The target was the Sensors of blue-light using FAD protein from Alphaproteobacteria, or possibly one domain of it.

Target sequence: MTLEALCYTCEIDWTTIRNPVDTEIERGLARARRLNRLNGVTGAILLYPDRLVQWLEGTASGLADSLDCASRDARLRGPIETLCKGEIETRLFGQCWLYFADYRQDADRPDGLLGDLGHKASTVSCQELRRELRSVAAHLEPARYTHAAMLV

Starting minibinder sequence: NMTREEALQIIAAYIIEDDAEDDEGASDEARAKARARIARVMERIEKMSEEELLEIAADLLAD

A model of the two together, with the target as the first chain:
């Protein structure tokens, strides 16, 4: 059984959503966490003003199911673009089903690769992205897992 | 209170409803895809503790 990583990006269309933004974020995170549990997938969502980036860890079939679920999410606009895909040795976010990083505010957005993902970009190295995300995973605060649903 | 069997039925029903949104006439291929996904999910959750399984089912009902 091979463990893989998949990172994708997609635009978010807030103009078609009737509910307040924070409510829709909360609902989206709850759905994503639920689907992750069912699909055997762990990962992180990085939220930018008009785009999200999702790093996923799981089996090939679990990742395929997660992509299929994402393709049916009305909040996403346009194509789902794969940033990287490849085999990995261990899960970075295996202690939780979903980590949430809210990068919508400039002050909260890191410099470098993770900040640059908020722009439409070409593919990136999974190894490089994993290295950057490892730093995030190493400093996870327990309250951020709980607060992921509360931030929205 | 909720039994393990009831939780599994709730989860299976959720997957069926989720796949039904992609229903383009409920072809034999679409039904086979849905059954395959249900089988994969059921295999995964068989390894879960009863407590975790009941938590997932309760979360789905609240949705």

Binding was never measured, and every structure and outcome described here is a computed prediction.

## Round 1: I56N

Relative to the starting design, which served as the first parent sequence, I56N made the predicted interaction with the target weaker. Ile56, in the binder's third helix, had packed against target Arg37, and with asparagine there the binder could not be placed reliably. An arginine offers a nonpolar stem as well as a charged tip, and isoleucine probably suited that stem better than a polar amide did.

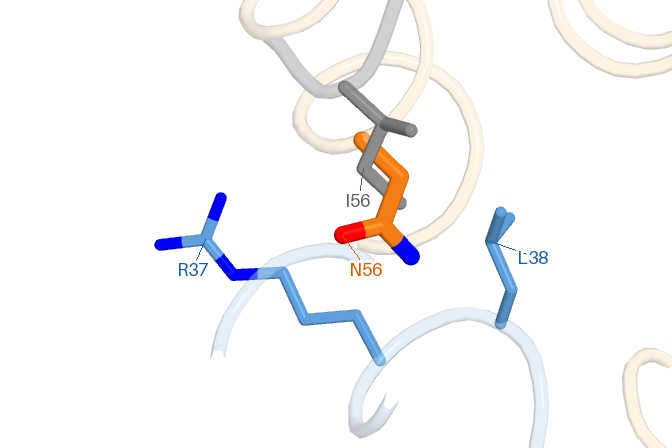
The I56N site, with the old side chain in gray, the new one in orange, and target Arg37 and Leu38 in blue. The close-ups each come from a single predicted structure, whose polar contacts are dashed; only those that persist from model to model count as bonds in the text.

## Round 2: D59Y

Once D59Y was made, the modelled interaction was undermined. Binder Asp59, also in the third helix, had formed a salt bridge with target Arg34. The variant had no dependable binding pose, so the lost negative charge and the added bulk of the ring were both plausible causes.

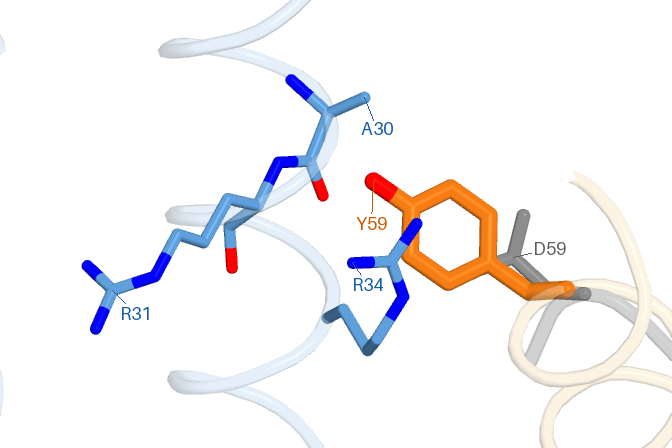
D59Y laid onto the parent's pose, beside target Ala30, Arg31 and Arg34.

## Round 3: R40K

Predicted affinity after R40K was reduced. Arg40, in the binder's second helix, had made a salt bridge with target Asp65, whereas the lysine variant's position on the target was uncertain. Lysine kept the positive charge, which suggested that the reach or hydrogen-bonding geometry of arginine also mattered.

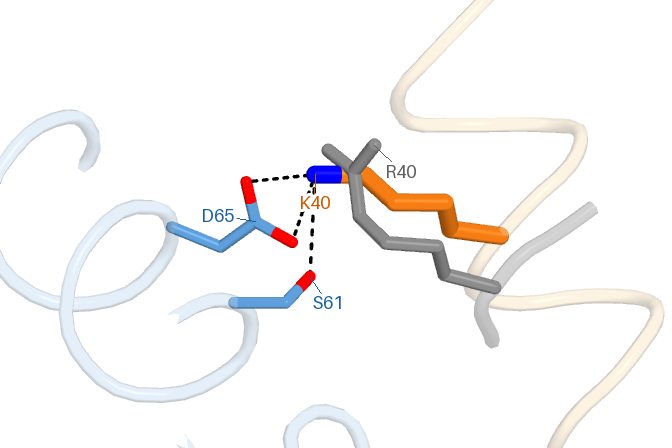
R40K with target Ser61 and Asp65.

## Round 4: R44T

For this binder, R44T was predicted to hinder binding. From the second helix, Arg44 had packed against target Asn39, hydrogen-bonded to that residue's backbone and to target Ser61, and formed a salt bridge with target Asp65. No convincing complex emerged with threonine, which is uncharged and was probably too short to span these partners.

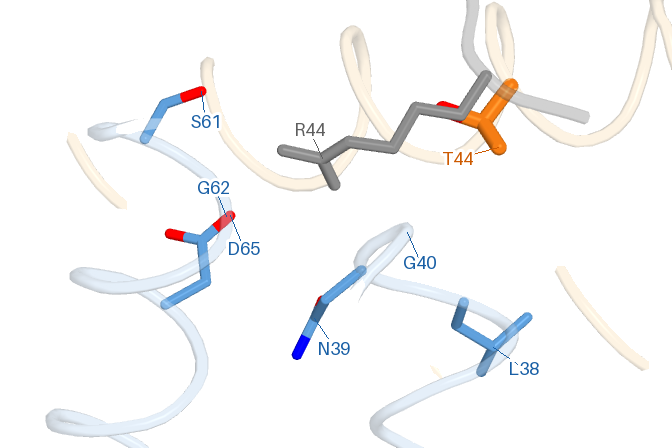
R44T with target Leu38, Asn39, Gly40, Ser61, Gly62 and Asp65.

## Round 5: R44M

Computed binding strength for the R44M variant seemed lower than for the parent sequence. Again the binder lacked a reliable pose. Methionine is long but cannot reproduce arginine's salt bridge or donate side-chain hydrogen bonds, so length alone appeared insufficient at this polar site.

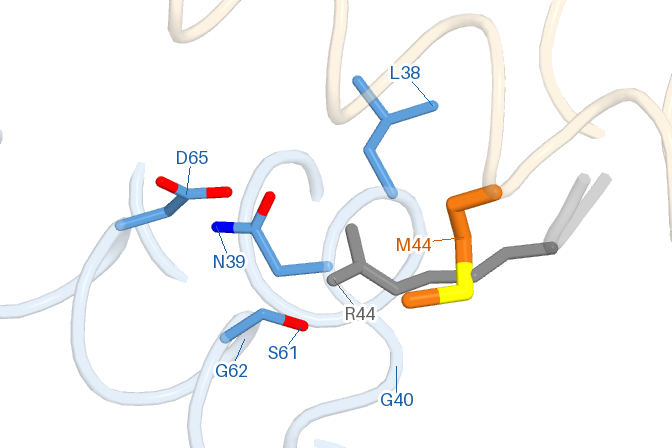
R44M with target Leu38, Asn39, Gly40, Ser61, Gly62 and Asp65.

## Round 6: R44K

Modelling suggested that, upon R44K, the binder lost affinity for the target. Even a long, positive side chain left the pose in doubt. Together, the three replacements pointed to a need for arginine's flat guanidinium group, which can engage several partners at once. The starting design remained the parent sequence.

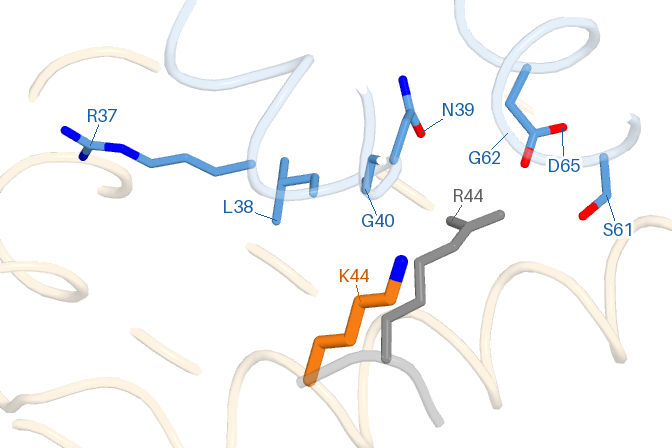
R44K with target Arg37, Leu38, Asn39, Gly40, Ser61, Gly62 and Asp65.

## Round 7: D63T

Relative to the parent sequence, D63T made the predicted interaction neither stronger nor weaker. Asp63, at the binder's C-terminus, had both packed against target Arg34 and formed a salt bridge with it. Threonine kept only the packing. The bridge seemed dispensable, perhaps because binder Asp59 already paired with the same arginine. The replacement was not kept.

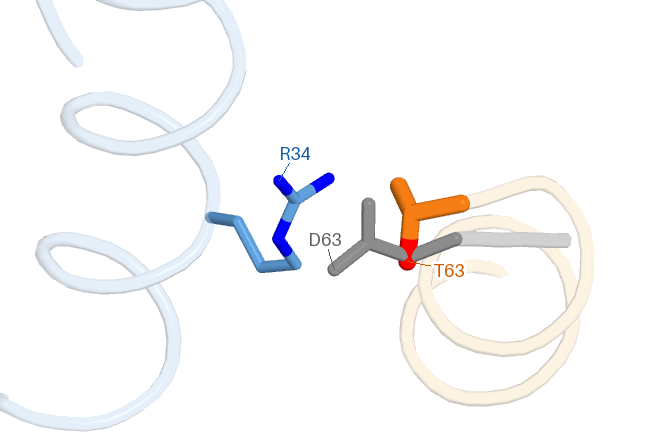
D63T beside target Arg34.

## Round 8: L60S

Once L60S was made, the modelled interaction was preserved at about the parent's level. Leu60, in the binder's third helix, had rested against target Arg34, which serine hardly reached. Meanwhile, binder Tyr14 gained a hydrogen bond to Arg34, and binder Asp59 switched its salt bridge from Arg34 to target Arg37. These adjustments may have offset the lost packing. The parent sequence stayed the same.

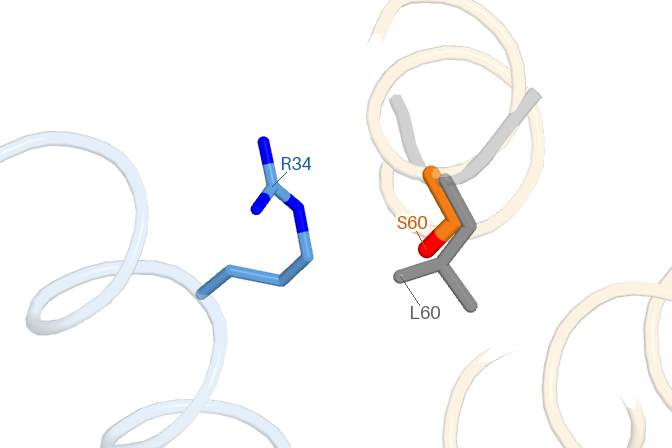
L60S beside target Arg34.

## Round 9: D19E, R44M, E55Q and D63P

Predicted affinity after D19E, R44M, E55Q and D63P together was reduced. In the parent, Asp19 in the first helix had only grazed target Arg72, while Arg44, Glu55 and Asp63 had formed salt bridges with target Asp65, Arg37 and Arg34, respectively. The variant could not be positioned with confidence. R44M had been unfavorable alone and might have sufficed to explain this, but the effects of the other replacements could not be separated.

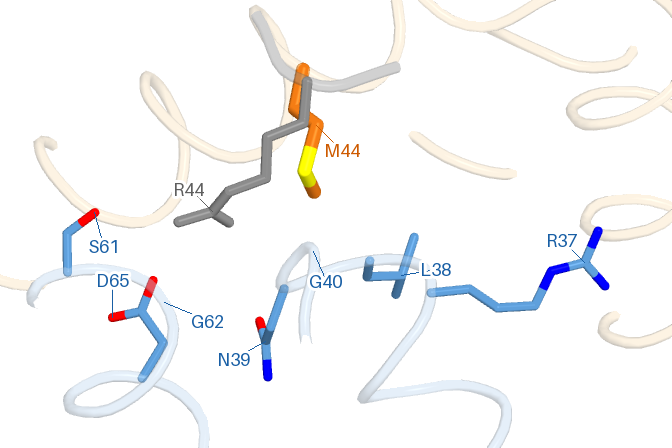
R44M in the combined variant, laid onto the parent's pose, with target Arg37, Leu38, Asn39, Gly40, Ser61, Gly62 and Asp65.

## Round 10: R37V

For this binder, R37V was expected to hinder binding. The binder's own Arg37, in the second helix, had packed against target Asp65 while lying close to the like charge of target Arg72. Valine removed that potential repulsion, yet gave no trustworthy pose. In this sequence, the long side chain may have contributed more than its charge cost.

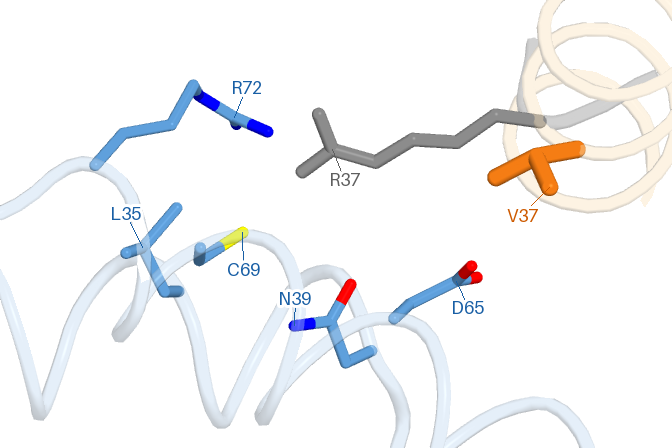
R37V laid onto the parent's pose, with target Leu35, Asn39, Asp65, Cys69 and Arg72.

## Round 11: D63E

Computed binding strength for the D63E variant seemed level with that of the parent sequence. Glutamate retained both the packing and the salt bridge with target Arg34. As with threonine, the binder's terminal position appeared tolerant, and the starting design was retained.

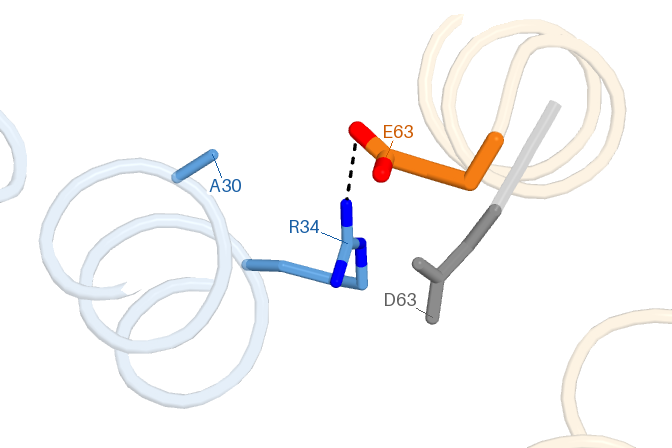
D63E with target Ala30 and Arg34.

## Round 12: L60I

Modelling suggested that, upon L60I, the binder gained a great deal of affinity. Isoleucine packed against target Arg34 as leucine had, and binder Tyr14 acquired a hydrogen bond to that arginine. The same bond had appeared with L60S without a benefit, so the contacts did not explain the size of the gain. Isoleucine branches closer to the backbone and may simply have fitted better. This variant became the parent sequence.

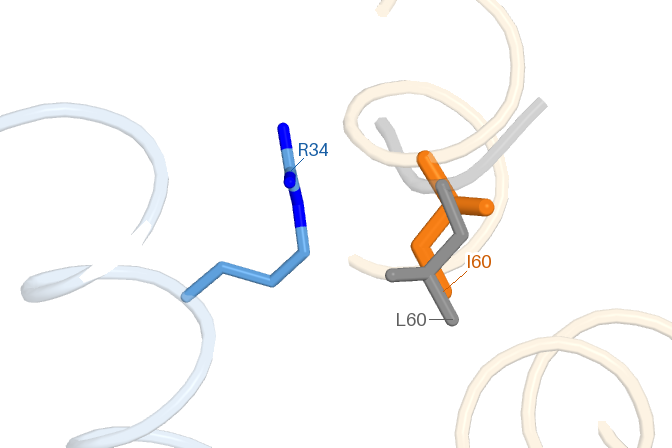
L60I beside target Arg34.

## Round 13: R40T

Relative to the new parent sequence, R40T made the predicted interaction weaker. The salt bridge to target Asp65 disappeared, and threonine only brushed that residue and target Ser61. Packing against target Leu38 also passed from binder Val41 to Ile45. Like the lysine result, this suggested that arginine was particularly suited to reaching Asp65, and Arg40 stayed.

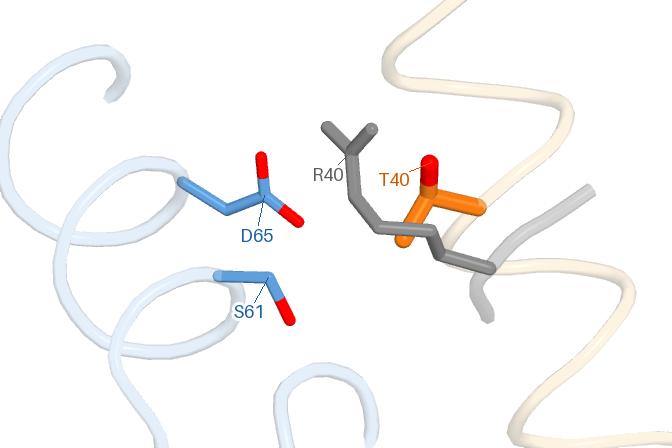
R40T with target Ser61 and Asp65.

## Round 14: E52D

Once E52D was made, the computed interaction remained much as in the parent sequence. Glu52, in the binder's third helix, had paired with target Arg37 in the starting design, but now made only glancing contact with target Arg37, Trp97 and Met150. Aspartate restored the salt bridge without an evident benefit, possibly because exposed charge pairs compete with water. The replacement was not adopted in this round.

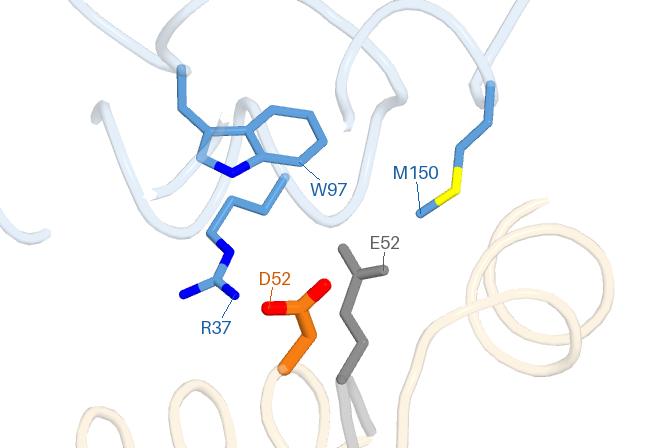
E52D with target Arg37, Trp97 and Met150.

## Round 15: I60R

Predicted affinity after I60R was greatly reduced. The new arginine still packed against target Arg34 but brought a positive charge next to it, and binder Arg44 lost its hydrogen bond to the backbone of target Asn39. Since small, neutral serine had earlier been tolerated in place of leucine, repulsion probably added to the cost of giving up isoleucine. Ile60 was kept.

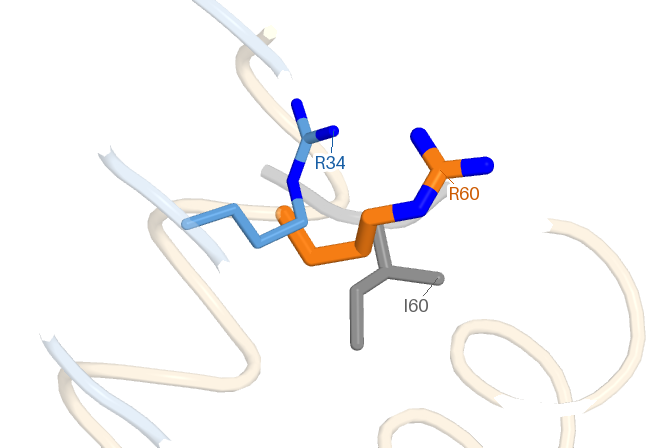
I60R beside target Arg34.

## Round 16: Y14W

For this binder, Y14W was predicted to help binding. Tyr14, in the first helix, had packed against target Arg34 and Leu38 and hydrogen-bonded to Arg34. Tryptophan gave up that bond but extended the packing to target Leu35, suggesting that a broader ring was worth more here than a hydroxyl group.

Elsewhere, binder Ile15 gained packing against target Leu38 and binder Asp18 against target Arg31, while binder Asp63 stopped packing against Arg34. Binder Arg44 exchanged hydrogen bonds to the backbone of target Leu38 and Asn39 for bonding to the Asn39 side chain. Y14W was carried forward with L60I.

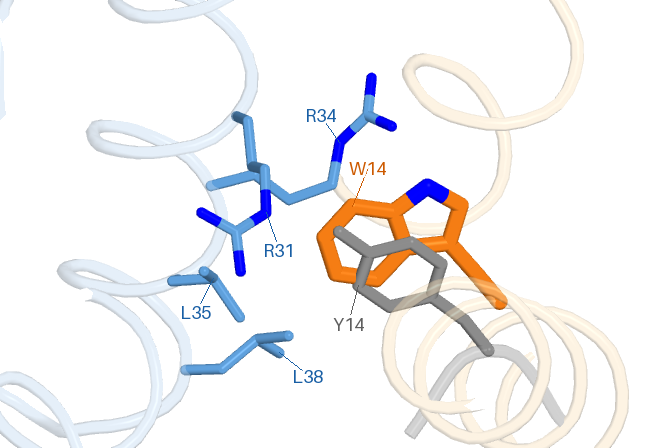
Y14W with target Arg31, Arg34, Leu35 and Leu38.

## Round 17: R37V, V41Q, M48F and E52D

Modelled binding strength for the variant combining R37V, V41Q, M48F and E52D seemed higher than for the parent sequence. Binder Arg37 had packed against target Asp65 and Cys69 and formed a salt bridge with Asp68, but lay near the positive Arg72. Valine packed against Asp65 and Asp68 without that charge conflict. Also in the second helix, Val41 had scarcely met target Leu38 and Asn39, whereas glutamine packed against the former and hydrogen-bonded to the latter.

In the binder's loop, Met48 had skimmed target Arg37, and phenylalanine instead lay against target Met150. Binder Glu52 had formed a salt bridge with target Arg37 in this parent, but aspartate made only marginal contact. Binder Trp14 gained packing against target Arg31, while binder Ile11, Lys33 and Arg44 lost contacts with target Leu38, Asp68 and the Ser61 backbone, respectively.

All four replacements entered the parent sequence, and none could be credited individually. In earlier parents, R37V alone had been unfavorable and E52D neutral, so either their effects depended on context or the other replacements compensated.

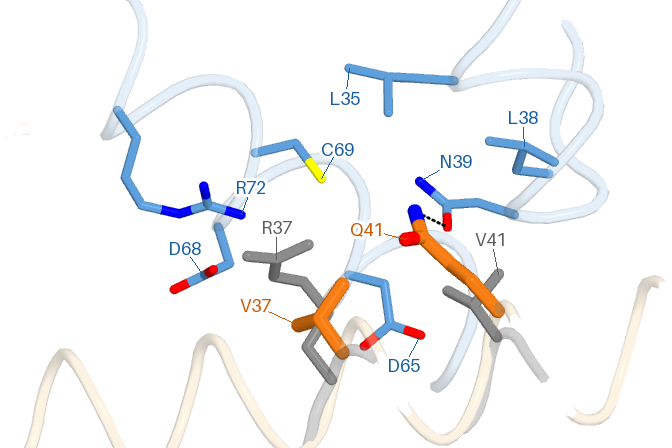
R37V and V41Q with target Leu35, Leu38, Asn39, Asp65, Asp68, Cys69 and Arg72.

## Round 18: V37N

Modelling suggested that, upon V37N, the binder lost affinity. Asparagine kept the packing against target Asp65 but traded packing against target Asp68 for a hydrogen bond. That bond may not have repaid the cost of stripping water from the amide, and binder Val37 was retained.

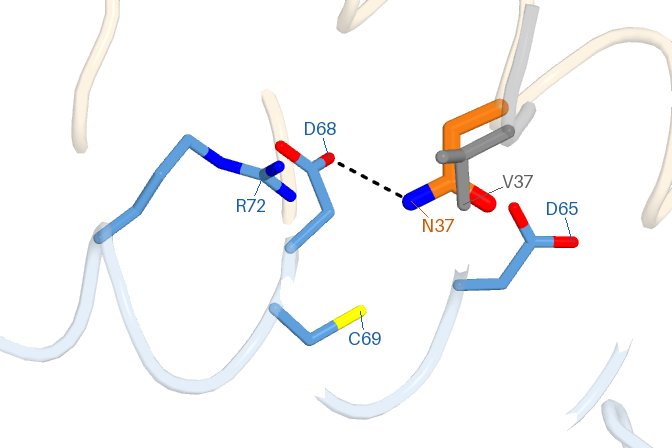
V37N with target Asp65, Asp68, Cys69 and Arg72.

## Round 19: D19A

Relative to the parent sequence, D19A made the predicted interaction stronger. In this parent, binder Asp19 had formed a salt bridge with target Arg72, which alanine hardly contacted, so the contacts did not account for the gain. Alanine favors helices more than aspartate does and may have steadied the first helix, or eased repulsion among its acidic neighbors. The replacement was kept.

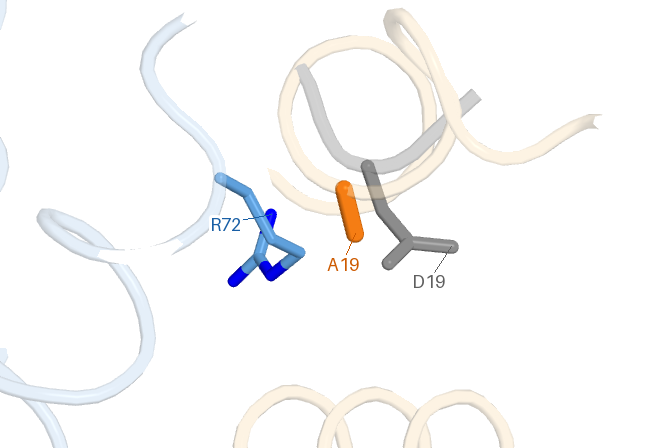
D19A beside target Arg72.

## The final design and the target's preferences

The best design overall carried Y14W, D19A, R37V, V41Q, M48F, E52D and L60I. It had a confidently modelled interface and was predicted to bind far better than the starting design.

Final sequence: NMTREEALQIIAAWIIEDAAEDDEGASDEARAKARAVIARQMERIEKFSEEDLLEIAADILAD

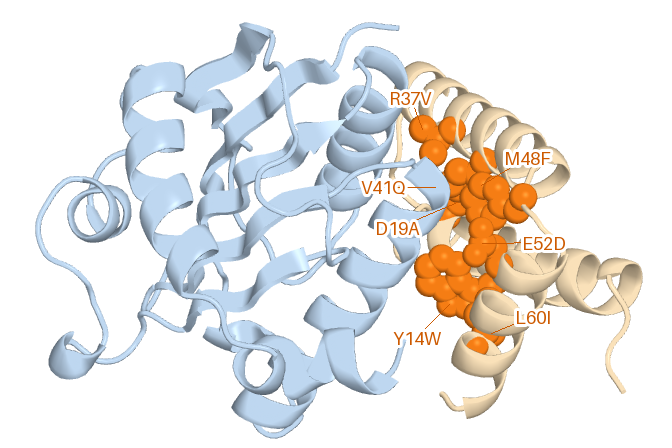
The whole final complex, with the target in pale blue, the binder in pale orange and the side chains that differ from the start as orange spheres.

The predictions favored a binder that covered target Leu38 and the neighboring arginines. A large aromatic residue, Trp14, spanned target Arg31, Arg34, Leu35 and Leu38, and in the final complex binder Ile15, Gln41 and Phe48 also met Leu38, with Gln41 hydrogen-bonding to target Asn39. Isoleucine was the preferred residue among those tried at binder positions 56 and 60, against target Arg37 and Arg34.

Around this packing, the favored design supplied complementary charges. Binder Asp18 paired with target Arg31, Asp52 and Glu55 with target Arg37, and Asp59 and Asp63 with target Arg34, although positions 52 and 63 tolerated the single replacements tried. Binder positions 40 and 44 called specifically for arginine, both engaging target Asp65 and Arg44 also bonding to target Asn39 and Ser61. In the later sequences, valine was preferred to asparagine at binder position 37, and alanine to aspartate at 19.

The predictions argued against replacing binder Arg40 or Arg44, even with lysine, and against placing asparagine at 56, tyrosine at 59 or a positive charge at 60 beside target Arg34.